Minibinder variants against a Sporomusa acetyltransferase

The surface this binder covers on its target, an acetyltransferase family protein from Sporomusa, spans several strands and their neighbouring helices and loops. It mixes leucines and tyrosines with polar and charged side chains. The binder has 78 residues and meets it with helix 2, helix 3 and a terminal loop. All structures and effects on binding here are computed predictions, not measurements.

Target sequence: MYFCREISEADLGALPDLAAELGYKVTIEEIKETVSCLENDETNKLFIAETEDKMVIGWVHVSIYSTLITKKTAIVLGLVVSSDYRKAGIGRMLMEKAELWAQAKGCLGIRLYSNITRTEAHQFYHRLGYEETANSLLLQKCLDNKPSVLFHK

Starting binder: SEDEELLRKANEAIALGKKAIKEGNMSGQIIQLKKLVILQDIYEYRWRKTGEKKYKEMLEKILEMILEIVEAFEELSS

Modelled complex:
Amino acid sequence: MYFCREISEADLGALPDLAAELGYKVTIEEIKETVSCLENDETNKLFIAETEDKMVIGWVHVSIYSTLITKKTAIVLGLVVSSDYRKAGIGRMLMEKAELWAQAKGCLGIRLYSNITRTEAHQFYHRLGYEETANSLLLQKCLDNKPSVLFHK
Amino acid sequence: SEDEELLRKANEAIALGKKAIKEGNMSGQIIQLKKLVILQDIYEYRWRKTGEKKYKEMLEKILEMILEIVEAFEELSS
């Protein structure tokens, strides 16, 4: 059984090994600095996935932005699942947590970048309700009951 | 000017993004990715409103940098 929650200080020791799976050599000190910067910015949130034994096996980084032309919108900036825990629905669990957070913050939608040539990743996001935009790299999902207003005409 | 300041911010975010990738600097990549997402929206809007080639050219550079960072940070079980 797997669980998803907000990152805490106790989780930071596990992150170097997850980052190493992506090819990053980072120290705990570097990770502490990164997380500290993100936590001092209320527009960022980090969630982790863990086993019953409290082993951290994935994370998602979600952020909020708006511009003159884009209403309050969440963007997924990173999503990592340990290779040893594929096929367990961890990616879905993390994305759903990010979506709930974004909705609670009043975001009208949530977006992510994914290369169209990554067919399996695109299929994953489509099953979660994401759709392509005019930007071929950008997928989005409406988080309110008015999907026609995510990009107001 | 606002246009010159926007161009400076875009060029800076791209340069720092490339450096962060070369150095394996995770926090640097995340910081620049967020800046590039905002810049992409702004340059896309200006391109659509004006049709000026300079905005499209910078938009393409921004999207290339975003892709480089995103591909480094996406590992899903499929």

Each mutant is built from and compared with the incumbent, the best design so far. Swapped residues belong to the binder, and the partners they touch belong to the target.

S77, in the terminal loop, only grazes target R86. Does S77A improve recognition of the target? No, predicted recognition is about the same. Alanine finds no steady partner, and the serine probably contributes little. The starting design remains the incumbent.

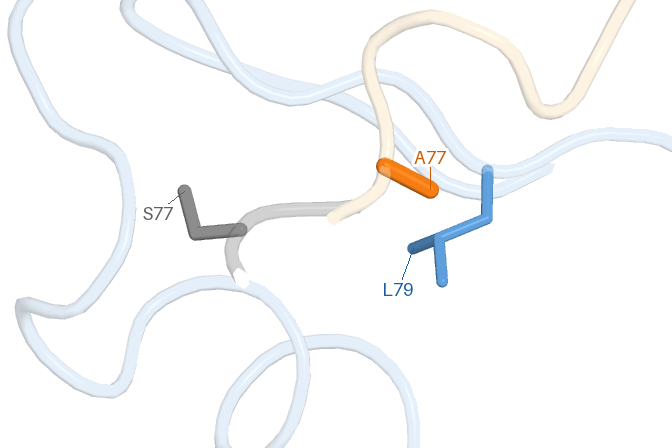
S77A near target L79, with the old binder overlaid on the new pose, the old side chain gray, the new one orange and target residues blue. The close-ups each come from a single predicted structure, whose polar contacts are dashed; the text follows the consensus of the predictions, so the two can differ.

Binder D41, on helix 2, hydrogen-bonds to target Y65 and T70 and forms a salt bridge with R111, while I66, on helix 3, rests against Y113. Is D41L/I66V expected to enhance or reduce affinity? It is expected to reduce it. No reliable pose emerges. Leucine cannot supply the aspartate's polar bonds, a plausible cause, though the smaller valine may contribute.

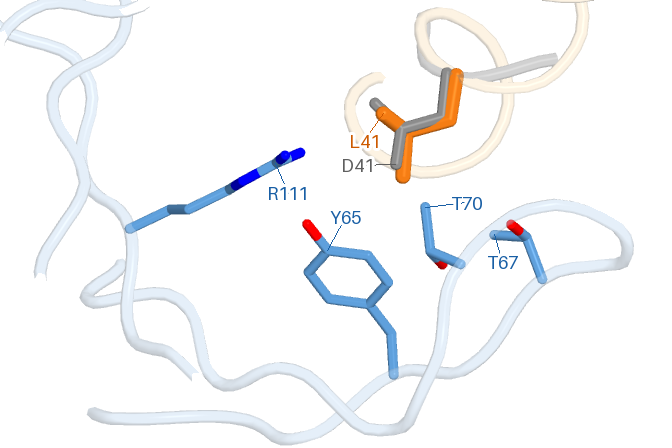
D41L with target Y65, T67, T70 and R111.

L33, on helix 2, lies against target L77, and V70, on helix 3, against Y113. With L33W/V70F, does the binder hold on any differently? Yes, it is predicted to lose hold. The binder cannot be placed with confidence, perhaps because the large rings crowd the target's strands.

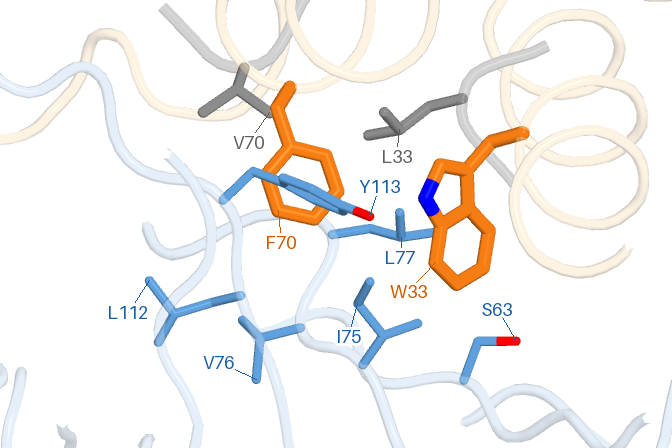
L33W/V70F with target I75, L77 and Y113.

On helix 3, L63 contacts target N135, and A72 brushes L22 and Y24. Is L63T/A72L likely to make the binder stickier? No, it is likely unchanged. Threonine only skims N135 and L137, and leucine engages no more than alanine did, suggesting that both positions have some latitude.

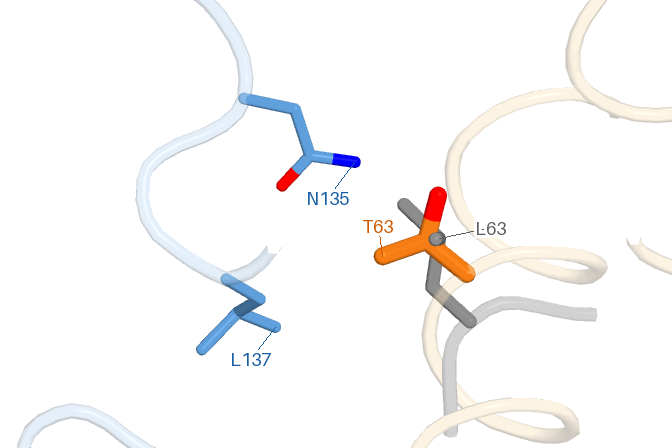
L63T with target N135 and L137.

S27, on helix 2, touches target T34. E75, in the loop, leans on L22 and makes backbone-to-backbone hydrogen bonds with L79 and V81. Is binding increased, decreased or unchanged by S27L/E75K? Predicted binding is increased, and both swaps carry forward. L27 spreads across E33, T34 and C37 on a target helix. K75 keeps the backbone bonds and also touches R86, despite their like charges. Leucine's broader packing may explain the gain, but neither swap is tested alone.

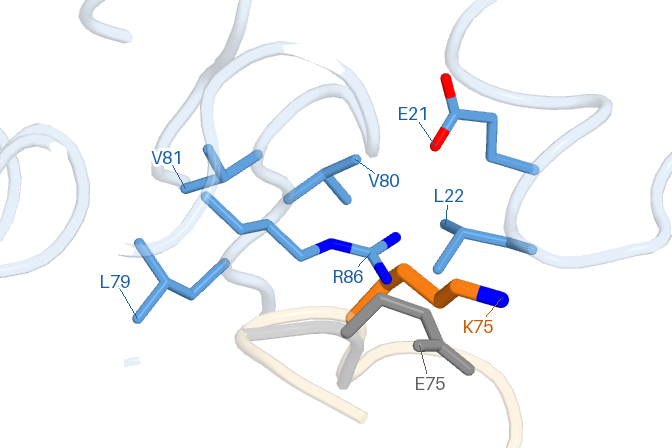
E75K with target L22, L79, V81 and R86.

L27 now covers that helical patch, while K34, also on helix 2, forms a salt bridge with the target's D41 and hydrogen-bonds to T43 and S63. Does L27V/K34H improve recognition? No, predicted recognition worsens greatly. There is no dependable pose to inspect, but both replacements are shorter and may fail to reach their partners.

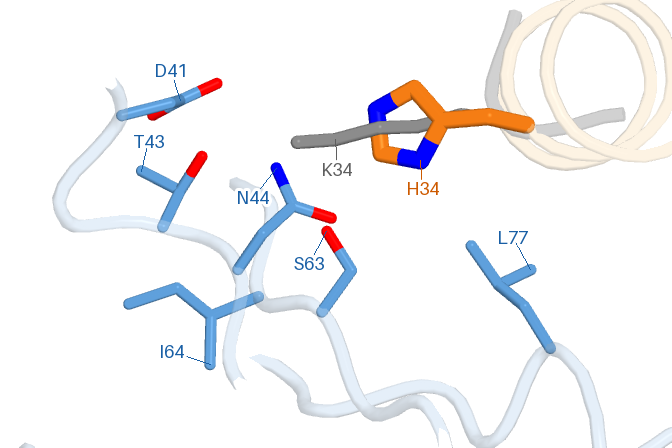
K34H with target D41, T43 and S63.

Q29, on helix 2, both packs against and hydrogen-bonds to target Y24. Should Q29M enhance or reduce affinity? The expected effect is a reduction. Methionine preserves the packing without the hydrogen bond, so the glutamine's amide seems to matter.

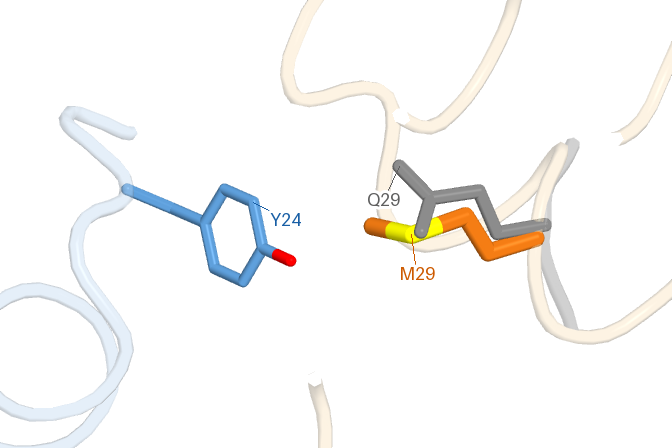
Q29M with target Y24.

L76, in the loop, nestles against target L79, A121 and F124. Does L76A change the binder's hold? Not really; the modelled hold is much as before, and the incumbent stays. Alanine touches L79 and V81, so a large side chain appears optional here.

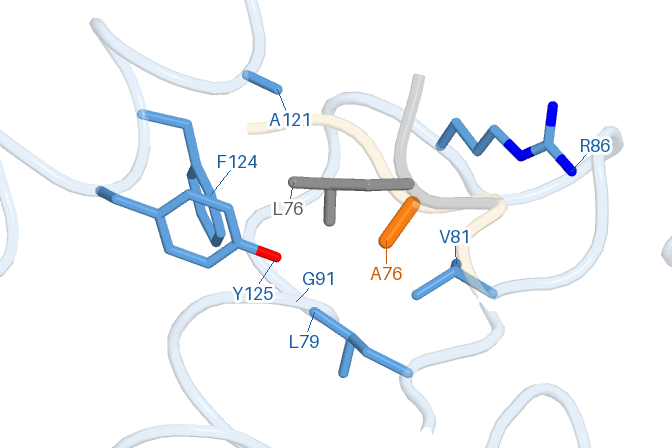
L76A with target L79, V81, A121 and F124.

On helix 3, V70 sits against target Y113 and E71 hydrogen-bonds to N115. Is V70S/E71D likely to make the binder stickier? Yes, likely far stickier, and this mutant becomes the incumbent. S70 hardly reaches Y113, but D71 keeps the N115 bond and adds a salt bridge and a backbone hydrogen bond with R118. Binder E74 also gains a bond to target S114. The shorter acid may fit this polar loop better, though the serine could share the credit.

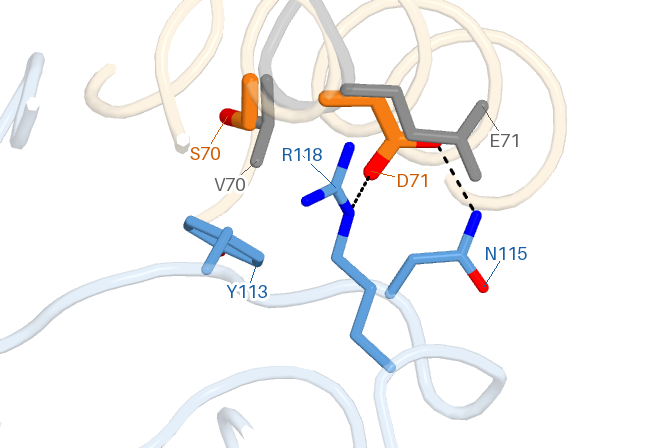
V70S/E71D with target Y113, N115 and R118.

Y45, on helix 2, lies against target I69 and H152. Does Y45N leave binding increased, decreased or unchanged? Computed binding is decreased. Asparagine retains I69 but loses H152, and probably cannot cover these loop residues as the broad ring does.

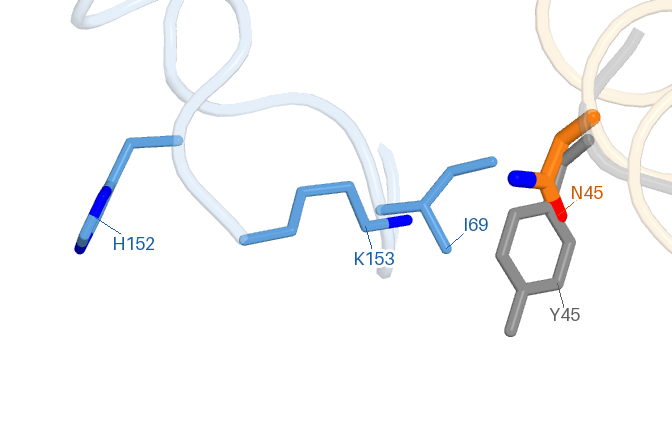
Y45N with target I69, H152 and K153.

F73, at the end of helix 3, rests on target Y24 and shares a backbone hydrogen bond with L79. Does F73I confer better recognition? No, recognition is predicted to worsen. Isoleucine touches L77 instead, and both former contacts disappear. The ring may help seat the binder's backbone beside the target strand.

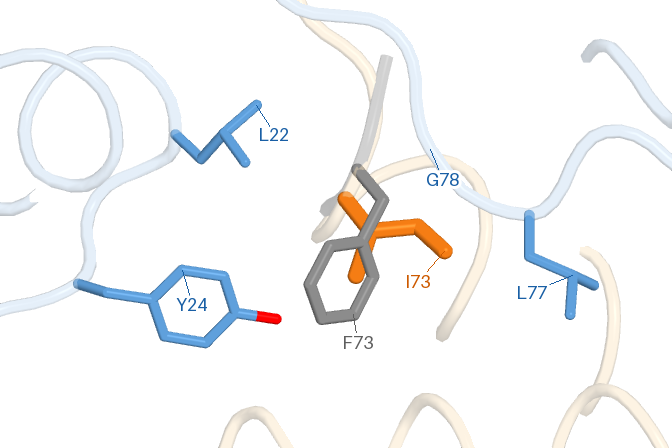
F73I with target L22, Y24, L77 and G78.

V37, on helix 2, contacts target Y65, I75 and Y113. E74, in the loop, hydrogen-bonds to S114 and Y125 and forms a salt bridge with R118. Is V37I/E74N expected to enhance or reduce affinity? It is expected to reduce it sharply. I37 keeps the same partners, whereas N74 trades its network for a bond to the L79 backbone. Losing the acid is thus the likelier cause.

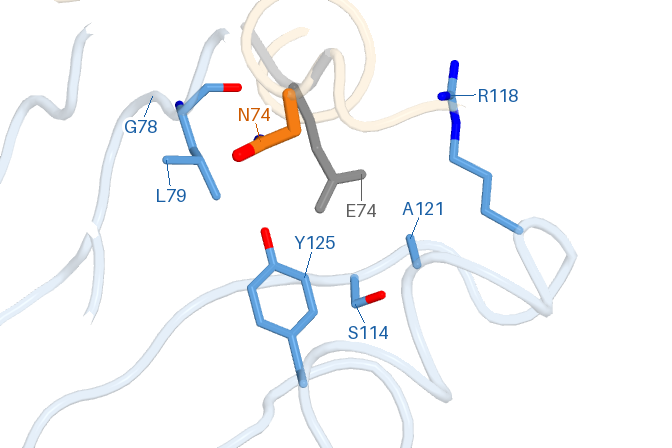
E74N with target L79, S114, R118 and Y125.

L67, on helix 3, touches target L137, and E74 links S114, R118 and Y125. With L67F/E74D, does the binder hold on differently? Yes, its predicted hold is far weaker. F67 adds contact with Y113, while D74 keeps S114 and Y125 but loses R118. The acid's shorter reach may be responsible, as may the ring's bulk.

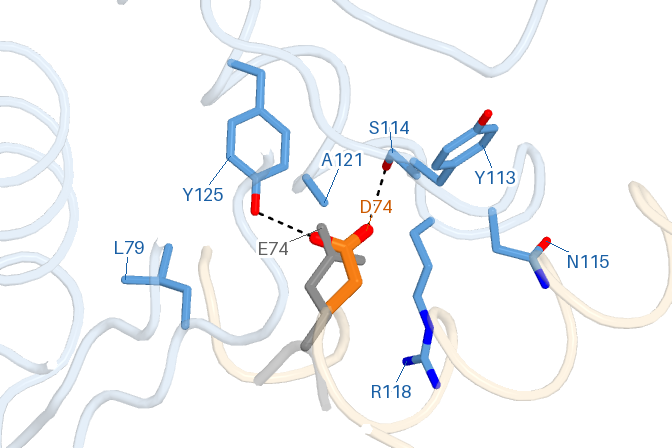
E74D with target S114, R118 and Y125.

A72, on helix 3, now sits against target Y24. Is A72K likely to make the binder stickier? Yes, likely stickier, so K72 joins the incumbent. Lysine touches the same tyrosine and forms no new salt bridge, so the contacts leave this gain unexplained.

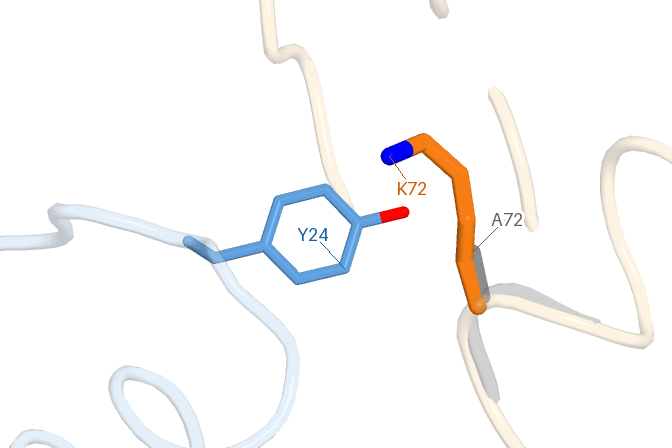
A72K with target Y24.

Binder D71 and E74 both pair with target R118, alongside their hydrogen bonds to nearby residues. Is binding increased, decreased or unchanged by D71E/E74H? It is predicted to decrease. E71 keeps N115, and H74 bonds to Y125 while touching V76 and G78. Neither engages R118, which probably accounts for the decline.

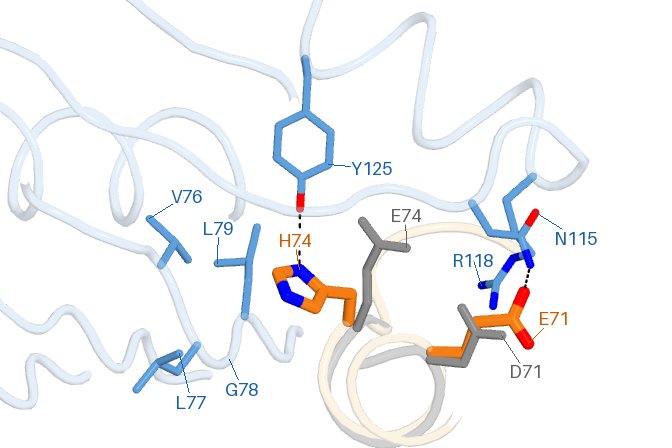
D71E/E74H with target V76, G78, N115, R118 and Y125.

K72 leans on target Y24, and E74 bonds to S114, R118 and Y125. Does K72R/E74D improve recognition? No, modelled recognition worsens. Arginine only brushes L22 and Y24. This time D74 retains the salt bridge but gives up S114, suggesting that aspartate struggles to span all of glutamate's partners, although either swap could carry the cost.

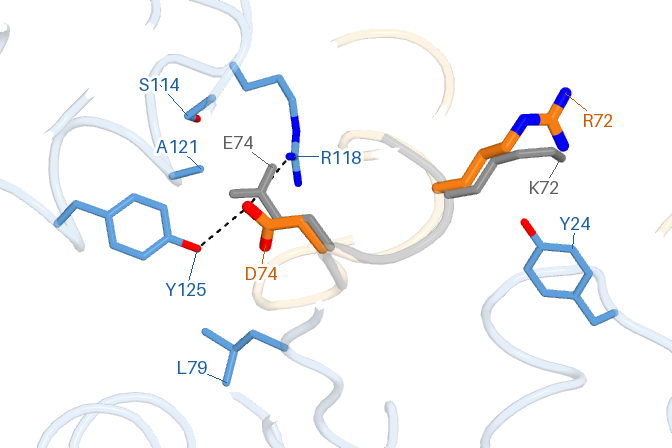
K72R/E74D with target Y24, S114, R118 and Y125.

Q29 hydrogen-bonds to target Y24, and L63 now lies against Y113 and L137. Is Q29W/L63M expected to enhance or reduce affinity? A large reduction is expected. M63 keeps its partners and adds N135. W29 touches Y24 without the hydrogen bond, and binder M26 and F73 both lose that tyrosine. Tryptophan plausibly disrupts this cluster, though its effect is not isolated.

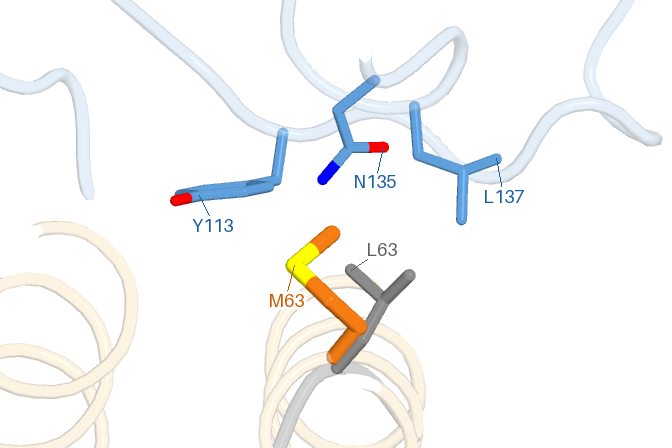
L63M with target Y113, N135 and L137.

I38, on helix 2, contacts target Y65, while F73 meets Y24 and the L79 backbone. Does I38V/F73Y alter the binder's hold? Yes, the hold is predicted to loosen. Both positions keep their partners, with V38 adding T67 and Y73 adding L22 and W59, so local contacts do not explain the result. Elsewhere, binder D41 loses its bond to target Y65 and binder K34 changes partners, hinting at a shift in helix 2.

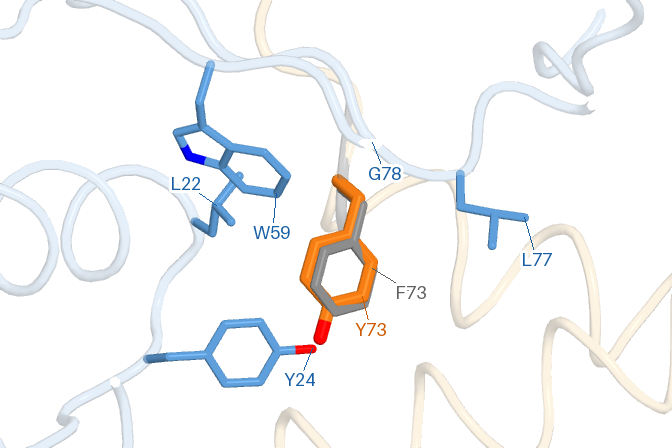
F73Y with target L22, Y24 and W59.

D71 bonds to target N115, E74 to S114 and Y125, and both form salt bridges with R118. Is D71Q/E74D likely to make the binder stickier? No, likely far less sticky. Q71 scarcely meets N115 or R118. D74 still touches R118 and bonds to Y125, but loses S114. Both salt bridges are gone, a likely reason for the large drop.

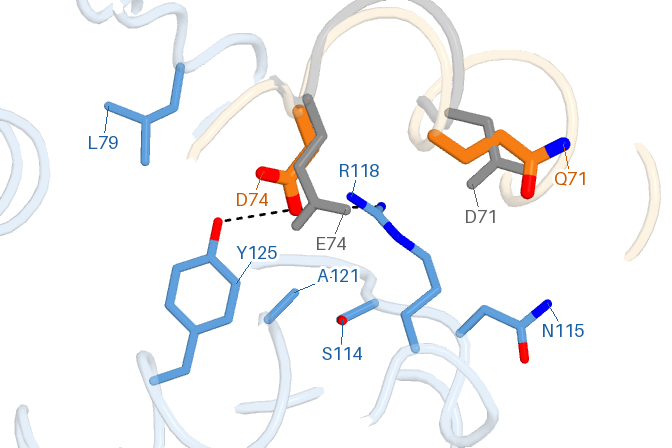
D71Q/E74D with target S114, N115, R118 and Y125.

The best design overall carries S27L/V70S/E71D/A72K/E75K. It is predicted to bind far better than the start, and its interface is modelled with confidence.

Final binder: SEDEELLRKANEAIALGKKAIKEGNMLGQIIQLKKLVILQDIYEYRWRKTGEKKYKEMLEKILEMILEISDKFEKLSS

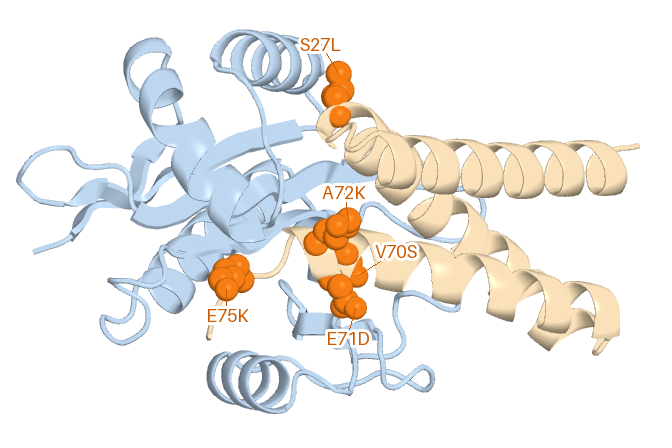
The whole final complex, with the target pale blue, the binder pale orange and side chains that differ from the start as orange spheres.

The predictions favor a pair of acids around target R118: aspartate at binder position 71, which also bonds to N115, and glutamate at 74, long enough to reach S114 and Y125 as well. Every mutant replacing E74 fares worse, though each carries a second swap. Around target Y24, they favor a hydrogen-bonding glutamine at 29, phenylalanine at 73 and lysine at 72, with the backbone of binder residues 73 and 75 paired to the target strand at L79 and V81.

Along helix 2, the favored binder has leucine at 27 against the target helix, K34 and D41 for polar bonds, and tyrosine at 45 over target I69. Of these, only position 45 is tested alone. Positions 76 and 77 tolerate alanine, and serine at 70 does well alongside D71. The predictions argue against large rings at 29 or at 33 and 70 together, against shrinking Y45 or replacing F73 with isoleucine, and against swaps that shorten E74 or remove the charges facing target R118.